The target was cytochrome c oxidase, cbb3-type, subunit III, from Catalinimonas alkaloidigena.

Target sequence: MLGACNPNDVEKARYYSEGMYLYEKHCLNCHGDDGRGLGELYPPLVGNDYVAQHKAAVVCGIKWGMAGEIVVDGITYNQPMPGHEELYPLEIAELITYIQNSWGNEADKTSIEEVEAALKTCRNQQ

Starting binder: NELKEVFFKKIRQFVEEARKHGKGEKMLKLKLKLIEKLDKAKSNKEIIKIGKKVMKEAEKIIKELQ

This is the structural model for those sequences.
């Protein structure tokens, strides 16, 4: 729970709340309301540091989709993830902030600037 | 704060409508303005003033879509 006496904590709390709304709308059907994914089809977002260690790839995956093999916590996933081309950098920042502060995780707010920088690095997106 | 949540619920609806008509980015810049201004608000009177101003701006964006 965010105890909001610090301005950065208050803005993070807002990104978290807006990200939760977006997660429910775009991600929940595959990754679950508990972030655990589904067996070997959809990887968990909880219990590992994949999102934190591969943030630029996650940004690109949310925007444009993911295909190919990824390894999360020793398990190989190869189910394509659809892109969400309608989402703008603020919304992606809100989603990642929500994911990284959910289910026992805690991280700093993901900034719009981080997301914009990551989007410039996306490959095979045209 | 329940009052802030009312405005964020409304701006979400405005974002979705604007997105349908190619104005999603403009509306999301307005949502960011709402986030930043309400983060600094210190009273319910300030929250209402900020929220109403942003909602009027959001309505103008939608109205421009005709």
């Amino acid at each position: 729970m965010l105890g909001a006496c610090n301005p950065n904590d208050v803005e993070k709390a807002r990104y978290y709340s807006e990200g939760m709304y977006l997660y429910e709308k775009h991600c929940l059907n595959c990754h679950g309301d508990d972030g655990r994914g589904l067996g070997e089809l959809y990887p968990p977002l909880v219990g590992n540091d994949y999102v934190a260690q591969h943030k630029a790839a996650v940004v690109c995956g949310i925007k444009w989709g993911m295909a190919g093999e990824i390894v999360v916590d020793g398990i190989t996933y190869n189910q394509p993830m659809p892109g969400h081309e309608e989402l703008y950098p603020l919304e992606i920042a809100e989603l990642i902030t929500y994911i990284q502060n959910s289910w026992g995780n805690e991280a700093d707010k993901t900034s719009i600037e981080e997301v914009e920088a990551a989007l410039k690095t996306c490959r095979n997106q045209q | 704060n329940e009052l802030k949540e009312v405005f964020f619920k409304k701006i979400r609806q405005f974002v979705e409508e604007a997105r349908k008509h190619g104005k999603g980015e403009k509306m999301l810049k307005l949502k960011l303005k709402l986030i930043e201004k309400l983060d600094k608000a210190k009273s319910n009177k300030e929250i209402i003033k900020i929220g109403k101003k942003v909602m009027k701006e959001a309505e103008k964006i939608i109205k421009e879509l005709q």

Every structure and binding outcome here came from computation, not from experimental measurement.

The first trial, L28A/E36D, was predicted to diminish binding sharply, and the binder could no longer be placed reliably. On its second helix, L28 had rested against the target's Y88 and E91, and alanine probably left that space underfilled. Aspartate at 36 kept a negative charge where one had sat near the target's E11. The starting design remained the template, the best so far.

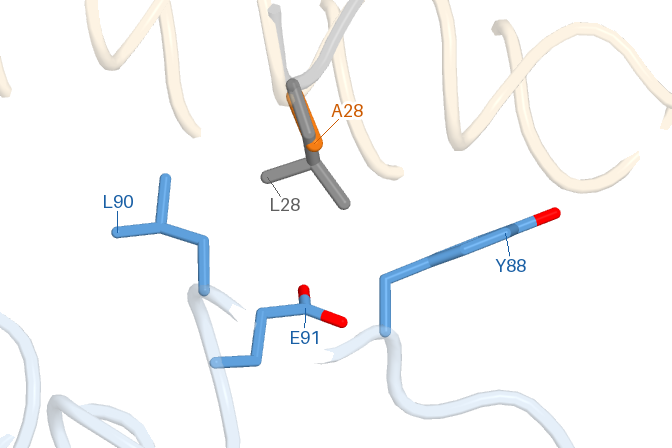
L28A laid onto the earlier pose near the target's Y88, L90 and E91, with the old side chain gray, the new one orange and target residues blue. The close-ups each come from a single predicted structure, whose polar contacts are dashed; a bond that most other predictions lack is treated as absent in the text.

With E5D/F8R/G24A/E25M, computed binding went far down and the pose became uncertain. The binder's E5 and F8, on the first helix, had both engaged the target's R14, so arginine at 8 may have replaced a favorable contact with repulsion. The other two changes altered residues facing the target's Y88.

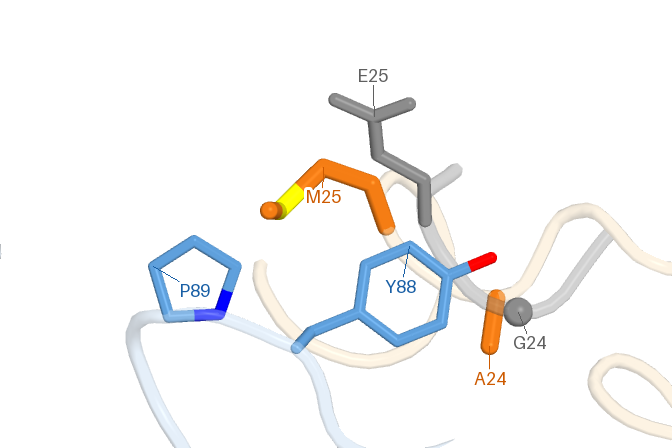
E25M and G24A beside the target's Y88 and P89.

R19K/K23A was predicted to boost binding and became the template. Lysine at 19, on the first helix, kept arginine's hydrogen bond to the target's E86 backbone and its salt bridge to E91, but leaned on Y88 instead of E86. The binder's F8 also reached the target's E18. Position 23 made no lasting contact either way, and the source of the gain was unclear.

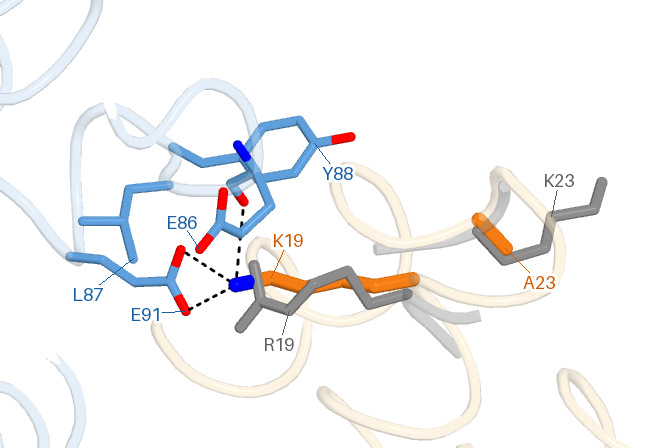
R19K and K23A with the target's E86, L87, Y88 and E91.

Computed binding dropped steeply with K4V/F8M. Valine sat more closely against the target's R14 than lysine had, and methionine retained phenylalanine's contacts with R14 and E18. However, R14 switched its salt bridge from the binder's E5 to D39. A flexible methionine may have supported that arginine less well than a flat ring.

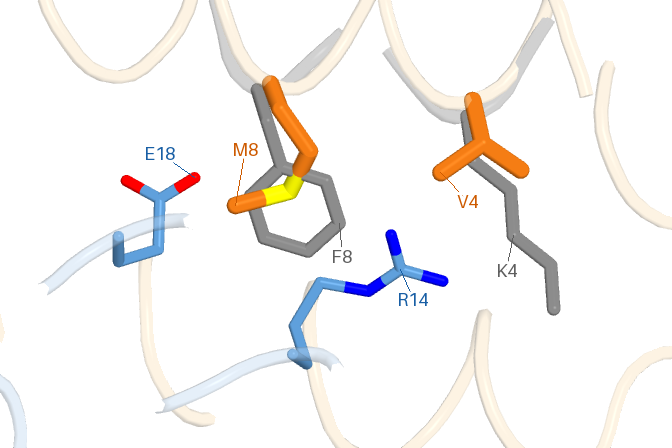
F8M and K4V next to the target's R14 and E18.

F8M/K19R/G24A was predicted to diminish binding greatly, leaving no trustworthy pose. It removed the ring beside the target's R14 and E18, restored the original arginine at 19 and added a methyl group near the target's Y88. Since R19 had docked well in the starting design, it seemed the least likely cause.

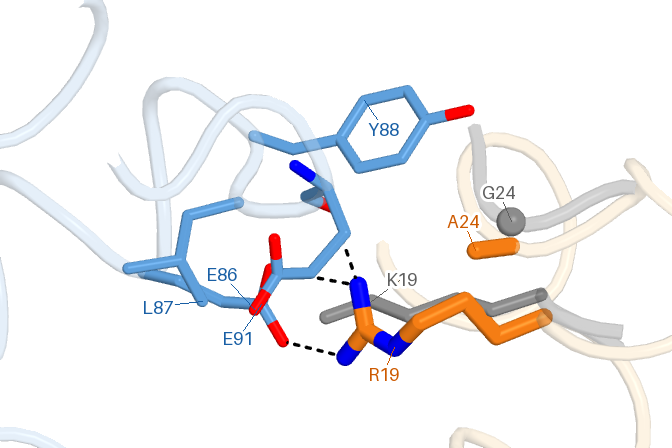
K19R and G24A near the target's E86, L87, Y88 and E91.

For E16A/I35V, too, computed binding went far down, and the docking was unresolved. The binder's E16 had formed a salt bridge with the target's K25, while I35, on the second helix, had lain against the target's R14, Y15 and L90. Losing both a charge pair and some hydrophobic bulk plausibly cost too much.

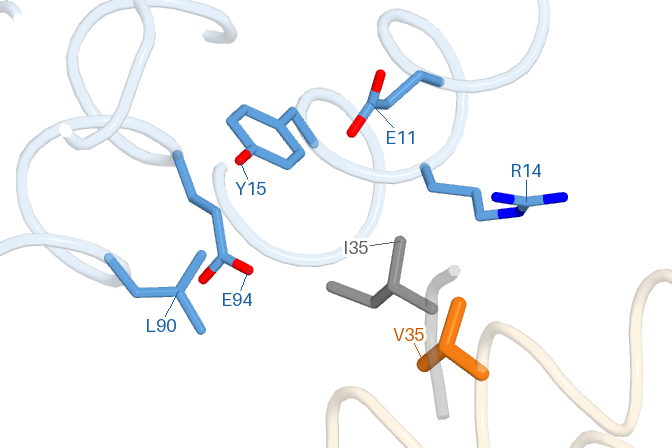
I35V among the target's E11, R14, Y15, L90 and E94.

K4V/K19R/G24A/L65A sent computed binding up and was carried forward. Alanine at 24 settled against the target's Y88, which glycine had only grazed, and it also suits a helix better. R19 resumed its original contacts with the target's E86 and E91. V4 only brushed the target's R14, and position 65, on the third helix, had no stable contact. K19R/G24A had fared badly alongside F8M, which cast suspicion on the methionine.

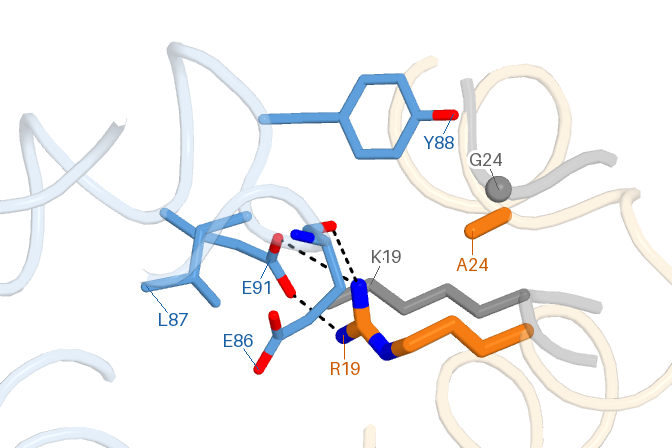
K19R and G24A with the target's E86, L87, Y88 and E91.

V15Y/E16Q/R19N was predicted to diminish binding severely, and no dependable pose emerged. It removed the charges that had paired the binder's E16 with the target's K25 and its R19 with the target's E91. Tyrosine may also have crowded position 15, where valine had just skimmed E91.

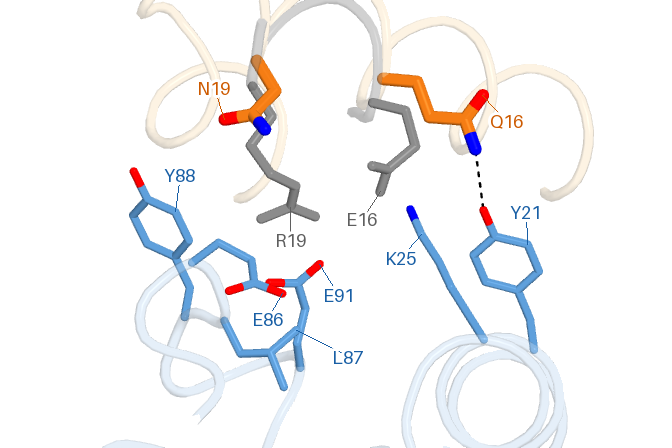
E16Q and R19N facing the target's Y21, K25, E86, L87, Y88 and E91.

Computed binding went down heavily with V15L/E25R/I35L, again without a settled pose. The trial enlarged position 15, reversed the charge of a side chain lying on the target's Y88 and shifted the branch point of another touching its R14. Any of these could have spoiled the fit.

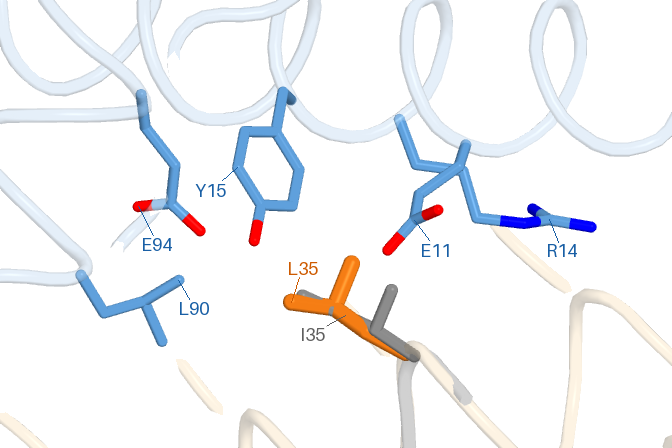
I35L among the target's E11, R14, Y15, L90 and E94.

F8M/E36P was predicted to diminish binding, though the complex held together. Methionine touched the target's E18 but lost phenylalanine's contact with R14, which gained a salt bridge to the binder's D39. Position 36 had no persistent contact before or after, but proline, lacking an amide hydrogen, may have strained the second helix.

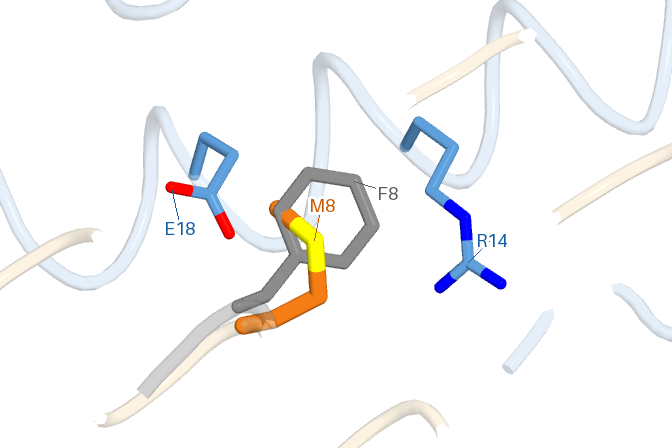
F8M beside the target's R14 and E18.

R12K/E25F/I35F brought computed binding far down and left the binder's placement in doubt. Its R12 had formed a salt bridge with the target's E18 while lying against Y21, a double role for which lysine's smaller head may be less suited. The two phenylalanines also put bulky rings where slimmer side chains had met the target's Y88 and R14.

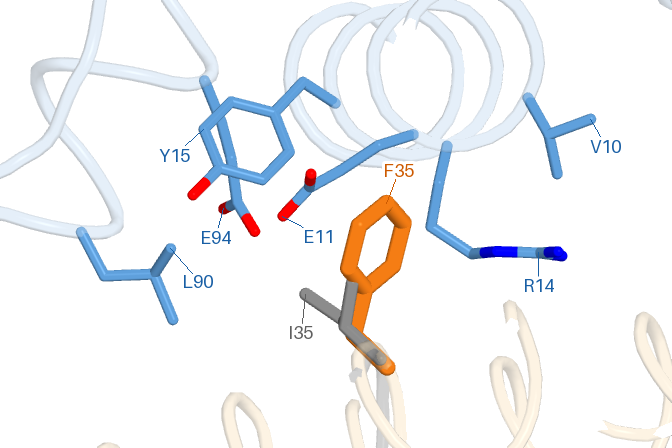
I35F laid onto the earlier pose near the target's V10, E11, R14, Y15, L90 and E94.

Computed binding went up with L32F/D39L/I48L, which became the template. Phenylalanine at 32 met the same target residues as leucine, L90 and I112, offering them a broader hydrophobic face. Further along the second helix, D39 had touched the target's V10 but sat close to the like charge of E11, whereas leucine nestled against both without that repulsion. Position 48 stayed off the interface. Better packing and charge relief were both plausible contributors.

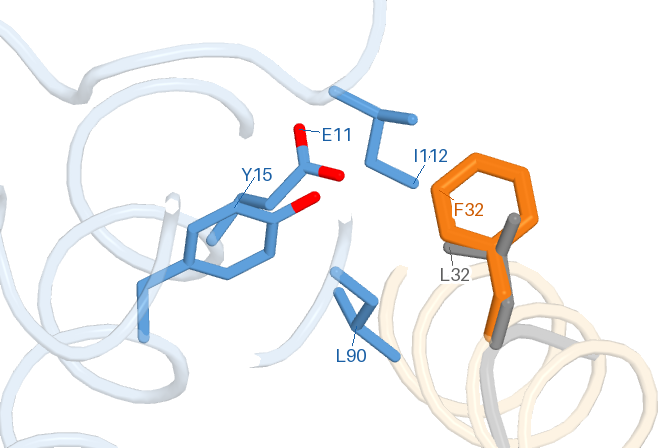
L32F with the target's E11, Y15, L90 and I112.

F8L/E25Q was predicted to diminish binding drastically, with no clear docking. Leucine kept position 8 hydrophobic but lacked the ring that had spanned the target's R14 and E18. Glutamine preserved the shape of the binder's E25 against the target's Y88 while removing its charge. The earlier contacts did not fully explain so large a loss.

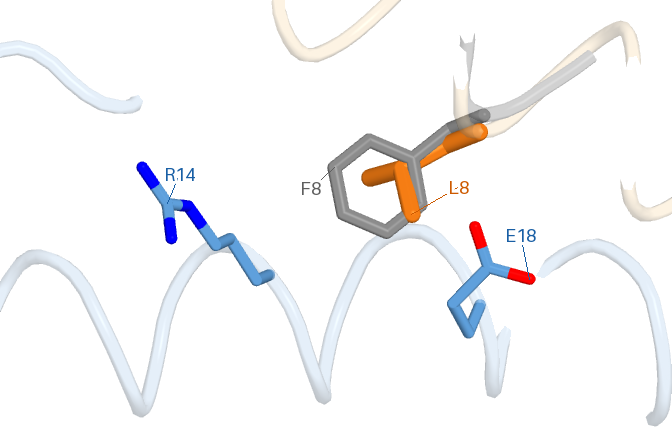
F8L next to the target's R14 and E18.

With F8M/R19H/F32Q, computed binding went down. The binder's M8 again missed the target's R14. H19 touched the target's Y88, but traded the E91 salt bridge for a hydrogen bond and lost the E86 backbone bond. Q32 left the target's L90, kept I112 and hydrogen-bonded to E11 and Y15. The binder's E16 also exchanged its salt bridge with the target's K25 for a hydrogen bond to Y21. The new polar contacts apparently did not repay these losses.

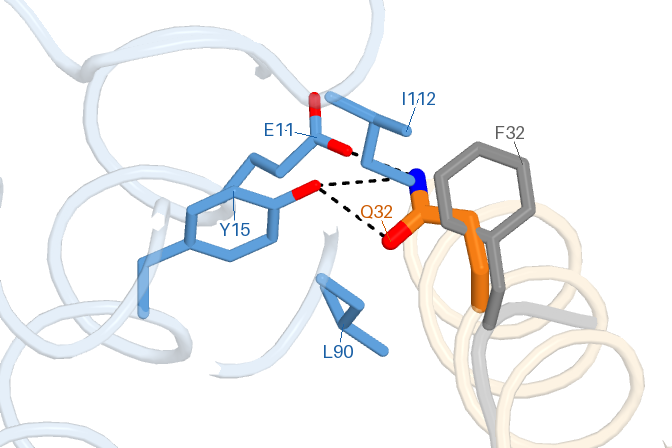
F32Q with the target's E11, Y15, L90 and I112.

V15F/E25D/L28M was predicted to diminish binding strongly, and the pose was unreliable. All three binder positions had faced the target's Y88 or E91. A large ring at 15, a shorter acid at 25 and an unbranched chain at 28 may together have upset the fit there.

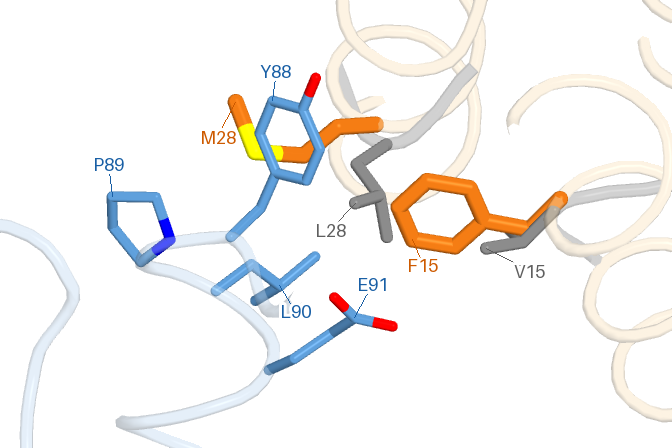
L28M and V15F near the target's Y88, P89, L90 and E91.

Computed binding plunged with V4K/L28E/K31D/I35Y, and no convincing complex formed. The binder's K31 had made salt bridges to the target's E18 and E94, and L28 had touched its E91, so acids at both positions probably repelled this cluster of glutamates. The trial also enlarged position 35 and restored the original lysine at 4.

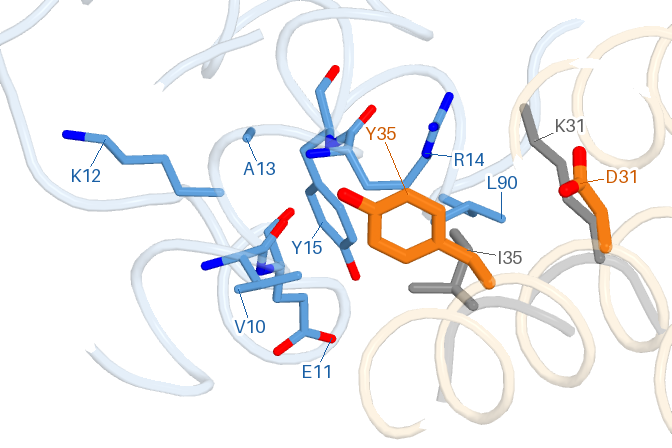
I35Y and K31D laid onto the earlier pose, with the target's V10, E11, K12, A13, R14, Y15 and L90.

R12V/E16D/E25S/F32K was likewise predicted to diminish binding greatly, leaving the pose undefined. Valine could not reproduce R12's salt bridge with the target's E18, and the shorter residues at 16 and 25 had less reach toward the target's K25 and Y88. Lysine at 32 put a charge where phenylalanine had covered the target's hydrophobic L90 and I112.

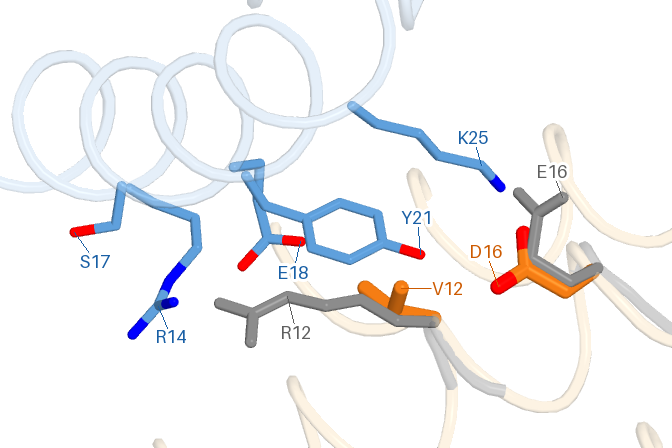
R12V and E16D laid onto the earlier pose near the target's R14, S17, E18, Y21 and K25.

I35Y/L39E drove computed binding far down. Tyrosine kept isoleucine's contacts with the target's R14 and Y15, added L90 and hydrogen-bonded to E94. Glutamate at 39, however, gave up leucine's packing against the target's V10 and E11 and returned a negative charge beside E11. That was the more evident liability, although the tyrosine could also have been too bulky.

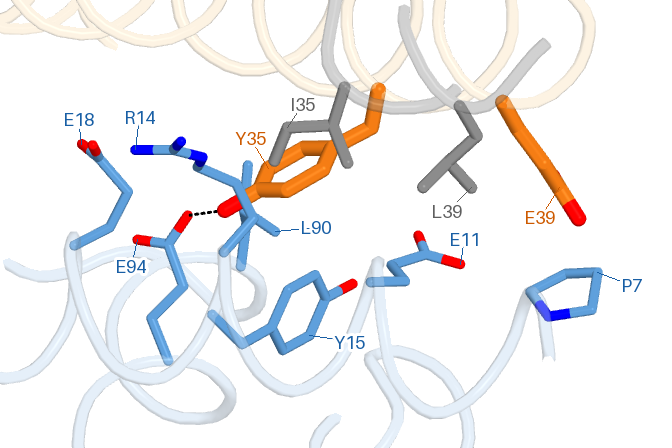
I35Y and L39E with the target's P7, E11, R14, Y15, E18, L90 and E94.

E5D/A24G/L28V left computed binding essentially unchanged and was not adopted. Aspartate kept the salt bridge to the target's R14. Glycine at 24 lost most of its contact with the target's Y88, while valine at 28 retained Y88 and E91 and added L90, which the binder's I35 also reached. Small gains and losses may have cancelled.

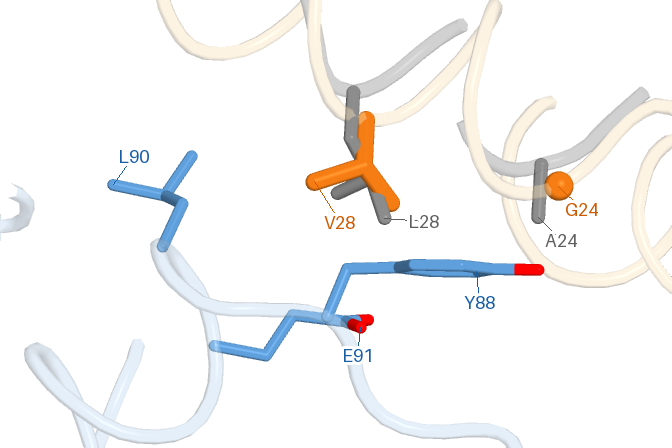
L28V and A24G beside the target's Y88, L90 and E91.

The best design overall was therefore the template formed by L32F/D39L/I48L. It differed from the start by K4V/K23A/G24A/L32F/D39L/I48L/L65A, with a confidently modelled interface and far stronger predicted binding.

Final binder: NELVEVFFKKIRQFVEEARKHGAAEKMLKLKFKLIEKLLKAKSNKEILKIGKKVMKEAEKIIKEAQ

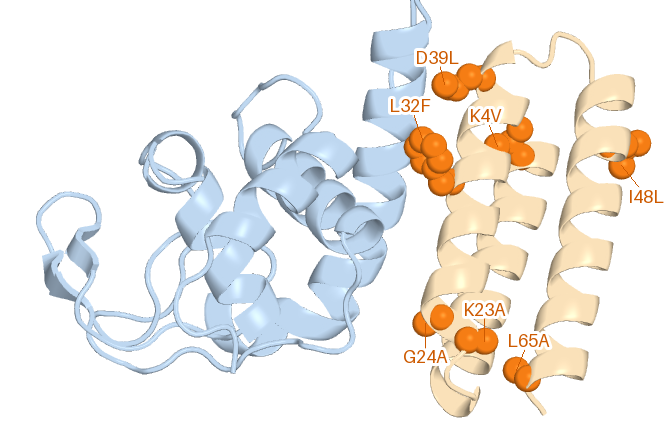
The whole final complex, with the target pale blue, the binder pale orange and side chains that differ from the start as orange spheres.

The predictions favored a binder whose first two helices combined matched charges with well-fitted hydrophobic side chains, though no change was tested alone. On the first helix, that meant an acid at 5 and phenylalanine at 8 for the target's R14, arginine at 12 for its E18 and Y21, glutamate at 16 for its K25, and arginine or lysine at 19 for its E86 backbone and E91. On the second, they favored alanine at 24, glutamate at 25 and leucine or valine at 28 around the target's Y88, and lysine at 31 for its E18 and E94. Phenylalanine at 32 suited the target's L90 and I112, isoleucine at 35 its R14 and Y15, and leucine at 39 its V10 and E11.

Predicted binding fell in every variant that replaced the binder's F8, R12, E16, E25 or I35, or enlarged V15. The models also argued against acids at 28, 31 and 39, which faced target glutamates, against polar residues at 32, and against proline within the second helix.